An aspartate in one loop of the target forms a hub of this binding site, with both chains of the starting antibody hydrogen-bonding to it. The target is an SH3 domain-containing protein, possibly just one domain of it, and the binder is an antibody Fv. All structures and outcomes here are computed, and none has been confirmed by experiment.

Target: MSTNFELRRQTDDLVYSFARADRPDGLLGFKRADRDLWIVFKGRLGWVAWDDENQVVAGRPWNVLPEDQPADCPPQGDWVSKKGNRSYVYELVHVNPSDP

Starting design: VH: EVQLVESGPGLVQPSQSLSITCTVSGFSLDDFSIHWVRQSPGKGLEWLGVIYEDDETSYNAAFISRLSITKDNSKSQVFFKMNSLQPNDTAVYYCDRRSGLGDGVIYWGQGTLVTVSA VL: DVLMTQSPLSLPVSLGDQASISCRSSQTLTYRKGNTYLEWYLQKPGQSPKLLIYKVSERAYGVPDRFSGSGSGTDFTLKISRVEAEDLGVYYCFQSSYAQKTFGGGTKLEIK

Co-folded model of the target and the binder:
Amino acid sequence: MSTNFELRRQTDDLVYSFARADRPDGLLGFKRADRDLWIVFKGRLGWVAWDDENQVVAGRPWNVLPEDQPADCPPQGDWVSKKGNRSYVYELVHVNPSDP
Amino acid sequence: EVQLVESGPGLVQPSQSLSITCTVSGFSLDDFSIHWVRQSPGKGLEWLGVIYEDDETSYNAAFISRLSITKDNSKSQVFFKMNSLQPNDTAVYYCDRRSGLGDGVIYWGQGTLVTVSA
Amino acid sequence: DVLMTQSPLSLPVSLGDQASISCRSSQTLTYRKGNTYLEWYLQKPGQSPKLLIYKVSERAYGVPDRFSGSGSGTDFTLKISRVEAEDLGVYYCFQSSYAQKTFGGGTKLEIK
């Protein structure tokens, strides 16, 4: 077991954990434990939270263009997601490997 | 006024499913999360899971394979379903309403006792 | 899971005493940014738990100022400056800083 990244919702105590997992398409991916929701580098889109079940982008880094993002890890900081008329802000945090 | 009331079966046979309904009033489920907690003599308080206002859920890992939390905003009801009950699942089950963690107000139901017969 | 260990398990007091209850987490609850979601509850017999403290040190609505919370990292403390009869019961800490949210085992505050 290891968690590589967390998305921490800024308005409440919701936390998602992501860990490295194999993707069928061969891309570097980090999967949420409870769903087919991923953090993955999606070509020209850059790093995204990707919903494999529905084939849609679920979230993106705030104000960091794809060309400014690291190729090997998702950018820390604010990530945004829209659900209908509501917007949610998360903080993506890289988990120290020595953390539990 | 804000109120939460748990309604459950009382007695459950081993290996059967448990369904509890949390009926809420005085607020909208579109605005608040509902957590589920149980309390037993052997284990004290245990957090079981949450449904957030946007229908996101999170579950205690020990229960994730057998627990489902859903809601119907039009009925002001949250539904707790847990499968494969055993005698050590005997507990008082609570729902509670949390606001965003900034206002320091949490409302609890009075709880419902669920007994799993031996 | 993050284990929350409370001490003592039982705390006998006389009315008017100061009381101090400890909660230790198996993993840090302190983050670089954002809140530390550590709460304290009081449960009296036959009642649901009631929130006393949230975010380590913030008193919940209607909670008297004789209750105070403090701590960081893995060590957290609830203090009651002068115990009154209505303060008797079982105190629980609760962390929700991780996806897995956990209660402590409880501390019973009781009369000597």

Binder residues carry H: for the heavy chain or L: for the light chain, and target residues have no prefix. Numbering is sequential along each chain. The aspartate is D13, in the loop from Q10 to L14. Each mutant is built on and compared with the baseline, the best design so far.

## H:E56S

H:E56S comes out behind in the prediction and is dropped. In CDR-H2, the glutamate forms salt bridges with R32, R35 and K83, hydrogen-bonds to Y16, and lies against L14, Y16 and K83. With serine, no reliable binding arrangement emerges. A short, neutral side chain probably lacks both the reach and the charge for this basic patch.

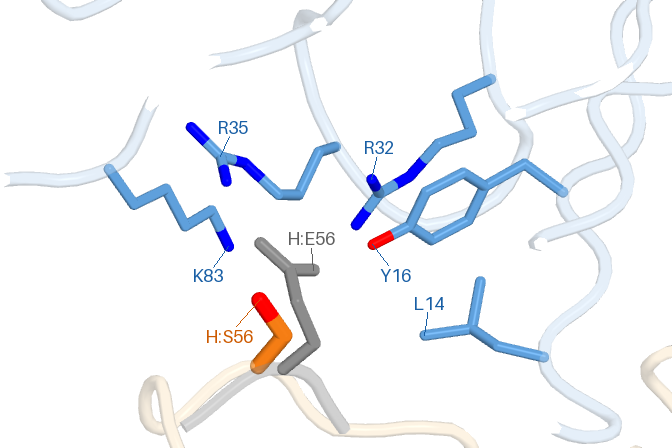
H:E56S overlaid on the baseline pose near L14, Y16, R32, R35 and K83, with the old side chain gray, the new one orange and target residues blue. Dashes in these pictures mark polar contacts in a single prediction; the discussion ignores those that don't recur across predictions.

## L:A99W

L:A99W leaves predicted affinity about the same, so the baseline stands. The CDR-L3 alanine rests on V15. Tryptophan keeps that contact and extends to S17 and A33, while H:E56 loses its packing against Y16. There seems to be room for a large ring here, but the added surface brings no net gain.

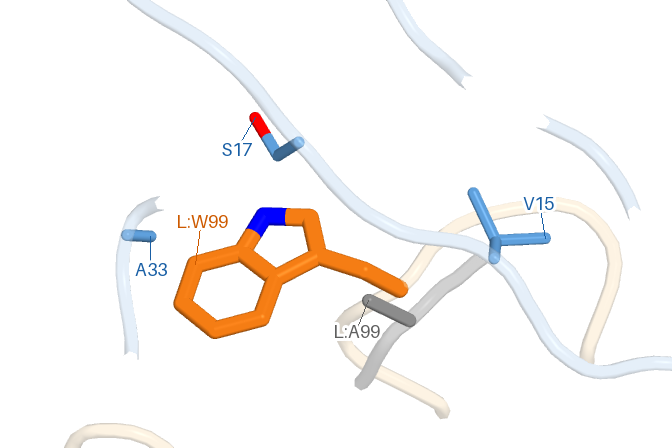
L:A99W with target residues V15, S17 and A33.

## L:Y31F

L:Y31F comes out level in the prediction and is not kept. The CDR-L1 tyrosine lies against R8 and hydrogen-bonds to it, whereas phenylalanine retains only the packing. Aromatic rings pair well with arginine, and the hydroxyl appears to add little.

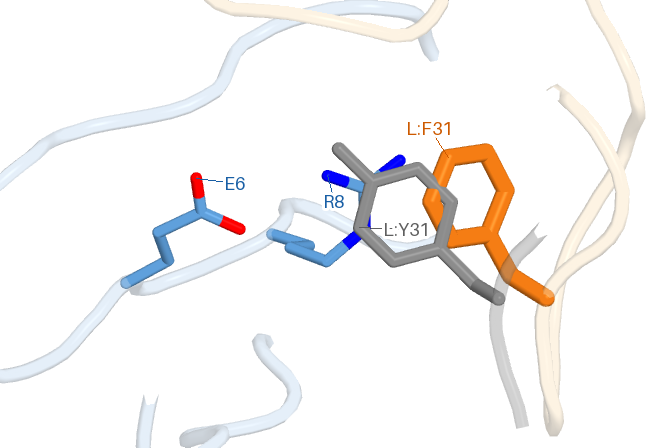
L:Y31F with target residues E6 and R8.

## L:S96A

L:S96A is expected to have little effect on affinity, and serine stays. This CDR-L3 residue hydrogen-bonds to D13, and alanine remains in contact without the bond. The loss may be tolerable because D13 has other partners in H:Y52 and L:K101.

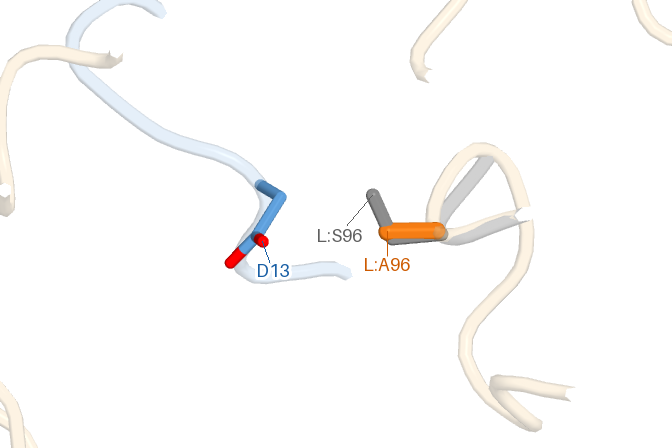
L:S96A with target residue D13.

## H:I106A

H:I106A is predicted to stabilize the complex and becomes the baseline. Neither side chain at this CDR-H3 position makes lasting contact with the target, and elsewhere L:Y31 loses its hydrogen bond to R8. The contacts do not explain the gain. An indirect effect on loop shape is possible.

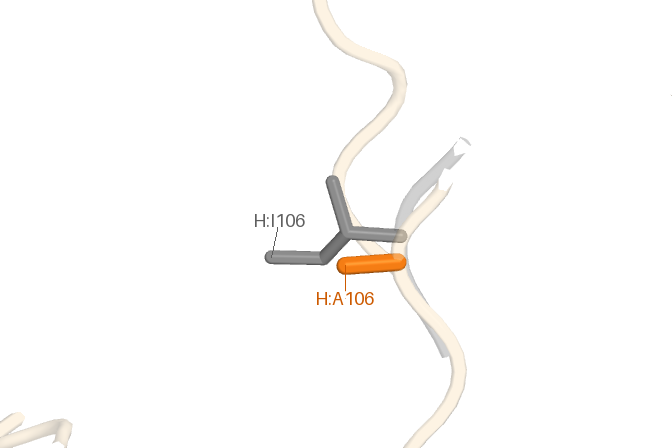
H:I106A, with no target residue near enough to be shown.

## L:Y98Q

With L:Y98Q, predicted affinity is higher, and the change joins H:I106A in the baseline. The CDR-L3 tyrosine only grazes E6 and V15, and glutamine is similarly peripheral, brushing R8 and V15. A flexible polar side chain may suit this edge better than a bulky ring, though no new bond accounts for the result.

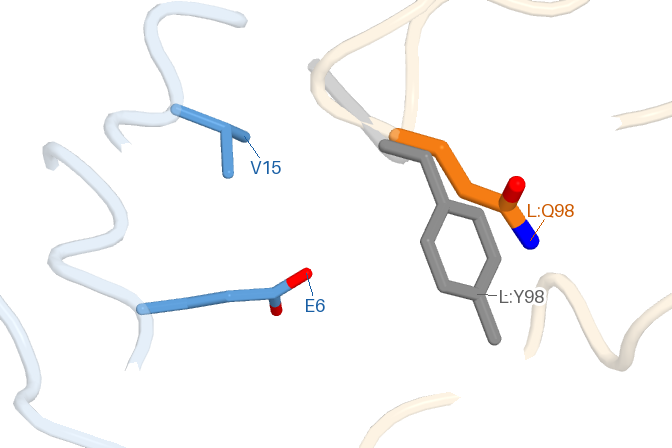
L:Y98Q with target residues E6 and V15.

## H:Y52I + L:K33N + L:K101H

H:Y52I + L:K33N + L:K101H falls far behind in the prediction and is discarded. In the baseline, H:Y52 of CDR-H2 covers D12 and L14 and hydrogen-bonds to D13. L:K33 of CDR-L1 forms a salt bridge with D78 and touches E91, while L:K101 of CDR-L3 bonds to the D13 backbone.

The mutant has no dependable pose. Removing a hydroxyl and both positive charges from beside acidic residues is plausibly costly, but no single change can be blamed.

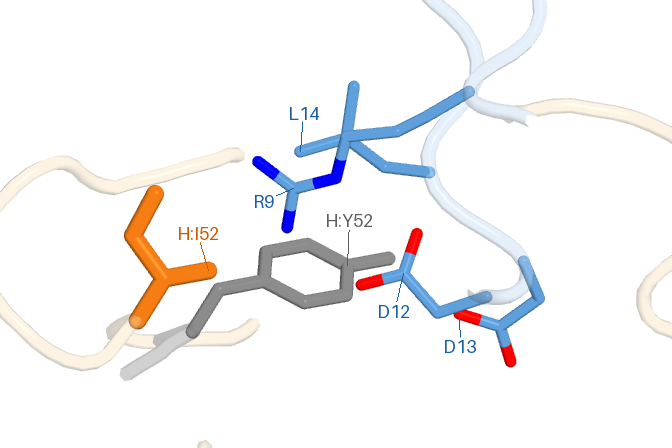
H:Y52I overlaid on the baseline pose, with target residues R9, D12, D13 and L14.

## H:D30E

H:D30E makes no appreciable difference to predicted affinity and is set aside. In the baseline, this CDR-H1 aspartate only skims R86, and glutamate does the same. The longer side chain keeps the charge but finds no firmer contact.

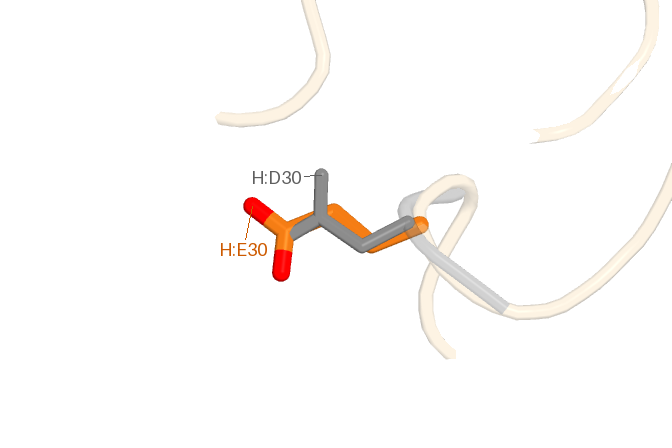
H:D30E, with no target residue within the range drawn.

## L:Y31T + L:S96P + L:A99H

L:Y31T + L:S96P + L:A99H is expected to reduce affinity sharply, so the baseline is retained. The original residues lie against R8, D13 and V15 respectively, and the mutant cannot be placed on the target with confidence.

Each position has tolerated a single change, but these substitutions are different. Threonine removes the ring beside R8, proline may distort CDR-L3 next to D13, and histidine adds bulk by V15. Their effects cannot be separated.

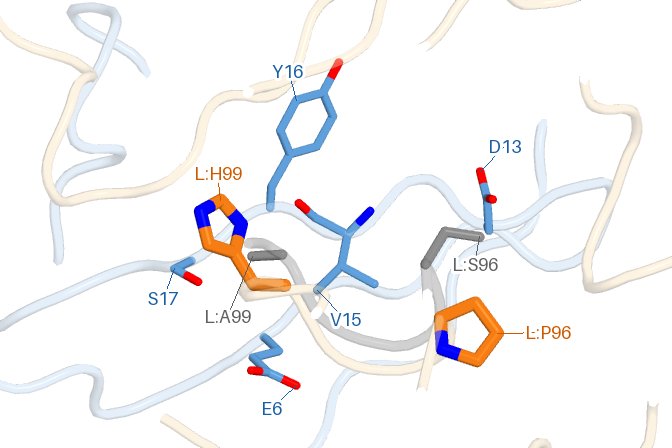
L:A99H and L:S96P with target residues E6, D13, V15, Y16 and S17.

## H:E56Q + L:Y31W + L:Y37N

Predicted affinity is lower for H:E56Q + L:Y31W + L:Y37N, which is not carried forward. H:Q56 preserves the contacts with L14 and Y16, but a hydrogen bond to R32 replaces the salt bridges with R32 and K83. L:W31 still lies against R8. In CDR-L1, L:Y37 packs against D12 and D13 and bonds to the D12 backbone, whereas asparagine hardly reaches either.

New contacts of H:Y52 with D13 and H:L101 with T11 do not make up the difference. The lost charge and the looser hold on the loop are both plausible causes.

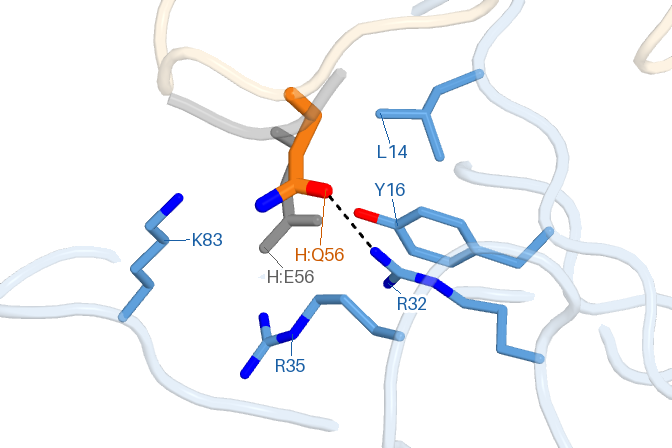
H:E56Q with target residues L14, Y16, R32, R35 and K83.

## L:A99R

L:A99R is predicted to leave the complex about as stable as before, and the baseline stays. Arginine rests on V15 as alanine does, without forming a salt bridge. Backbone hydrogen bonds shift elsewhere: H:D30 gains one with R86, while H:D54 and L:S97 lose theirs with K83 and R8. H:Y52 also settles against D13. These gains and losses may roughly cancel.

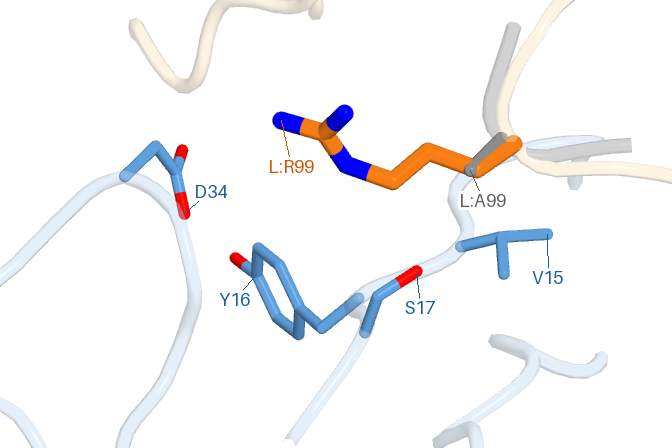
L:A99R with target residues V15, Y16, S17 and D34.

## H:D54W + H:T57N + L:S96Y

H:D54W + H:T57N + L:S96Y is predicted to destabilize the complex severely and is dropped. In CDR-H2, H:D54 forms a salt bridge with R9, makes a backbone hydrogen bond with K83 and fits against K83 and Y88. H:T57 has only marginal contact with Y16 and D34, and L:S96 bonds to D13.

No trustworthy pose is found for the mutant. Large rings could crowd the sites at H:54 and L:96, and tryptophan also removes the charge facing R9, but neither change is tested alone.

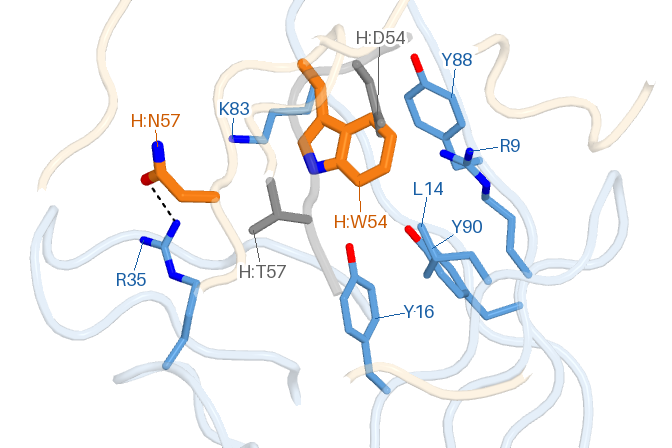
H:D54W and H:T57N with target residues R9, L14, Y16, R35, K83, Y88 and Y90.

## H:Y52F

With H:Y52F, predicted affinity is far lower, so tyrosine stays. Phenylalanine sits against D12, D13 and L14 but cannot hydrogen-bond to D13. H:D54 also loses its backbone bond with K83, and L:Y37 its packing against D12, although H:L101 gains contact with T11.

Only a hydroxyl is removed, which suggests that its bond to D13 helps position the wider interface. The same substitution at L:Y31 is neutral, so similar-looking hydrogen bonds can differ greatly in value.

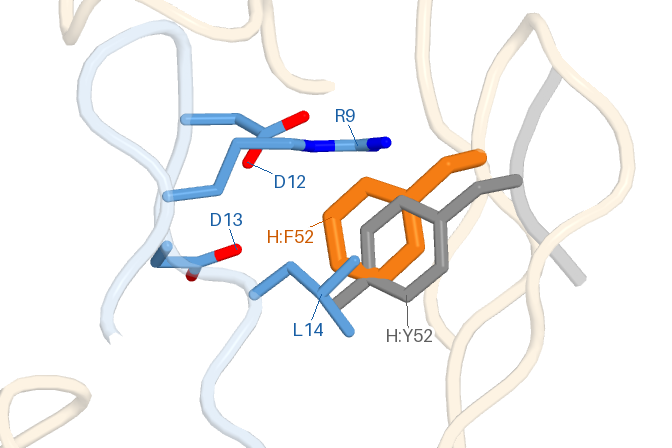
H:Y52F with target residues R9, D12, D13 and L14.

## H:E56Y

H:E56Y comes out far behind in the prediction and is not adopted. The baseline glutamate pairs with R32 and K83 and bonds to Y16, while the tyrosine mutant yields no convincing arrangement. Serine, glutamine (in combination) and tyrosine differ in size, yet all three mutants fall behind. The missing negative charge is the likeliest common cause.

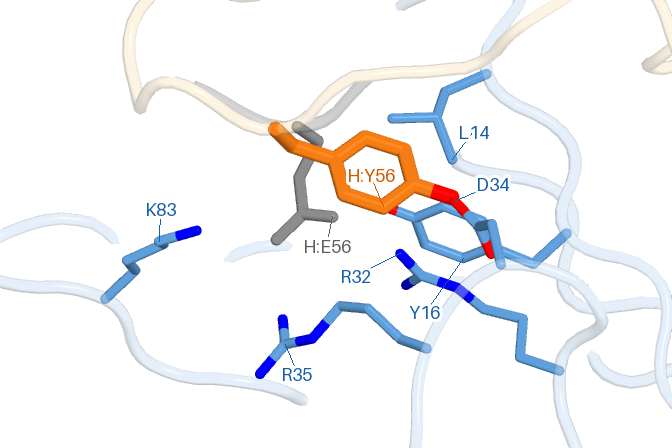
H:E56Y overlaid on the baseline pose, with target residues L14, Y16, R32, D34, R35 and K83.

## H:L101I + L:G34T + L:A99R

H:L101I + L:G34T + L:A99R is expected to enhance affinity and becomes the baseline. In CDR-H3, H:L101 has no consistent target contact, and isoleucine just brushes T11. In CDR-L1, L:G34 likewise has none, but threonine hydrogen-bonds to R8 and nestles against R8 and Q10. L:R99 keeps the V15 contact and now forms a salt bridge with D34.

Elsewhere, H:D30 gains a backbone bond with R86, H:Y52 packs against D13, and L:K33 against D78. The threonine's contacts are a plausible contributor, but because L:A99R alone is neutral and the others are untested singly, the credit belongs to the combination.

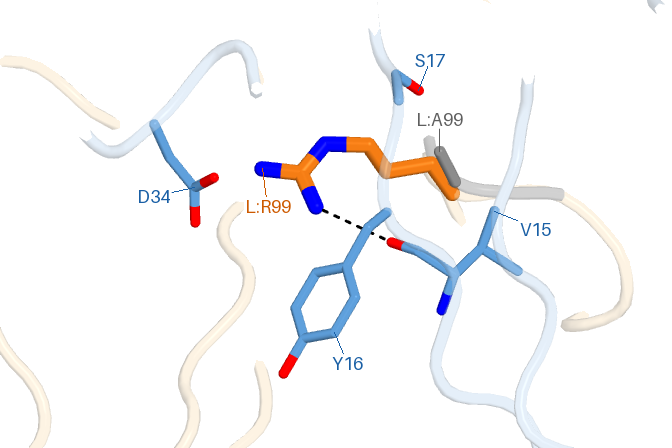
L:A99R in the combined mutant, with target residues V15, Y16, S17 and D34.

## The resulting design

The best design overall carries H:L101I + H:I106A + L:G34T + L:Y98Q + L:A99R. It comes out far ahead of the start in the prediction, and its modelled interface is moderately confident.

Final design: VH: EVQLVESGPGLVQPSQSLSITCTVSGFSLDDFSIHWVRQSPGKGLEWLGVIYEDDETSYNAAFISRLSITKDNSKSQVFFKMNSLQPNDTAVYYCDRRSGIGDGVAYWGQGTLVTVSA VL: DVLMTQSPLSLPVSLGDQASISCRSSQTLTYRKTNTYLEWYLQKPGQSPKLLIYKVSERAYGVPDRFSGSGSGTDFTLKISRVEAEDLGVYYCFQSSQRQKTFGGGTKLEIK

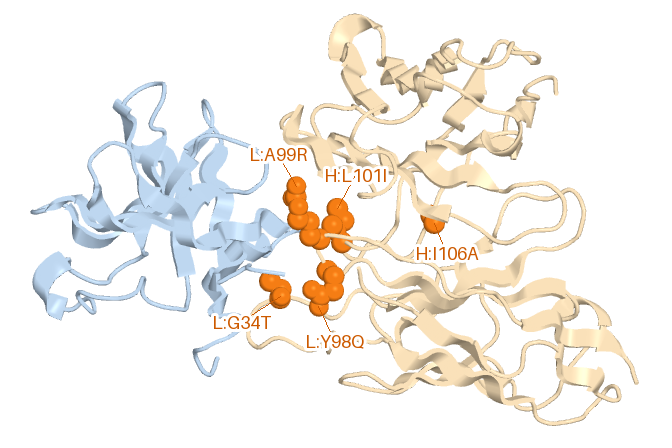
The whole final complex, with the target pale blue, the binder pale orange and side chains that differ from the start as orange spheres.

## What this target wants

The predictions favor tyrosine at H:52, with its hydroxyl on D13, and glutamate at H:56, facing R32 and K83. These positions have the clearest support. Evidence from combined changes also favors keeping aspartate at H:54 near R9, tyrosine at L:37 against D12, and lysines at L:33 and L:101 near D78 and D13.

Around that core, the predictions accept tyrosine or phenylalanine at L:31, serine or alanine at L:96, and several sizes of side chain at L:99. They prefer alanine at H:106 and glutamine at L:98 for reasons the contacts leave open, and favor threonine at L:34, arginine at L:99 and isoleucine at H:101 as a set.

The predictions argue against removing the H:Y52 hydroxyl or the H:E56 charge. With less certainty, they also disfavor a bulky ring at H:54 and proline or tyrosine at L:96.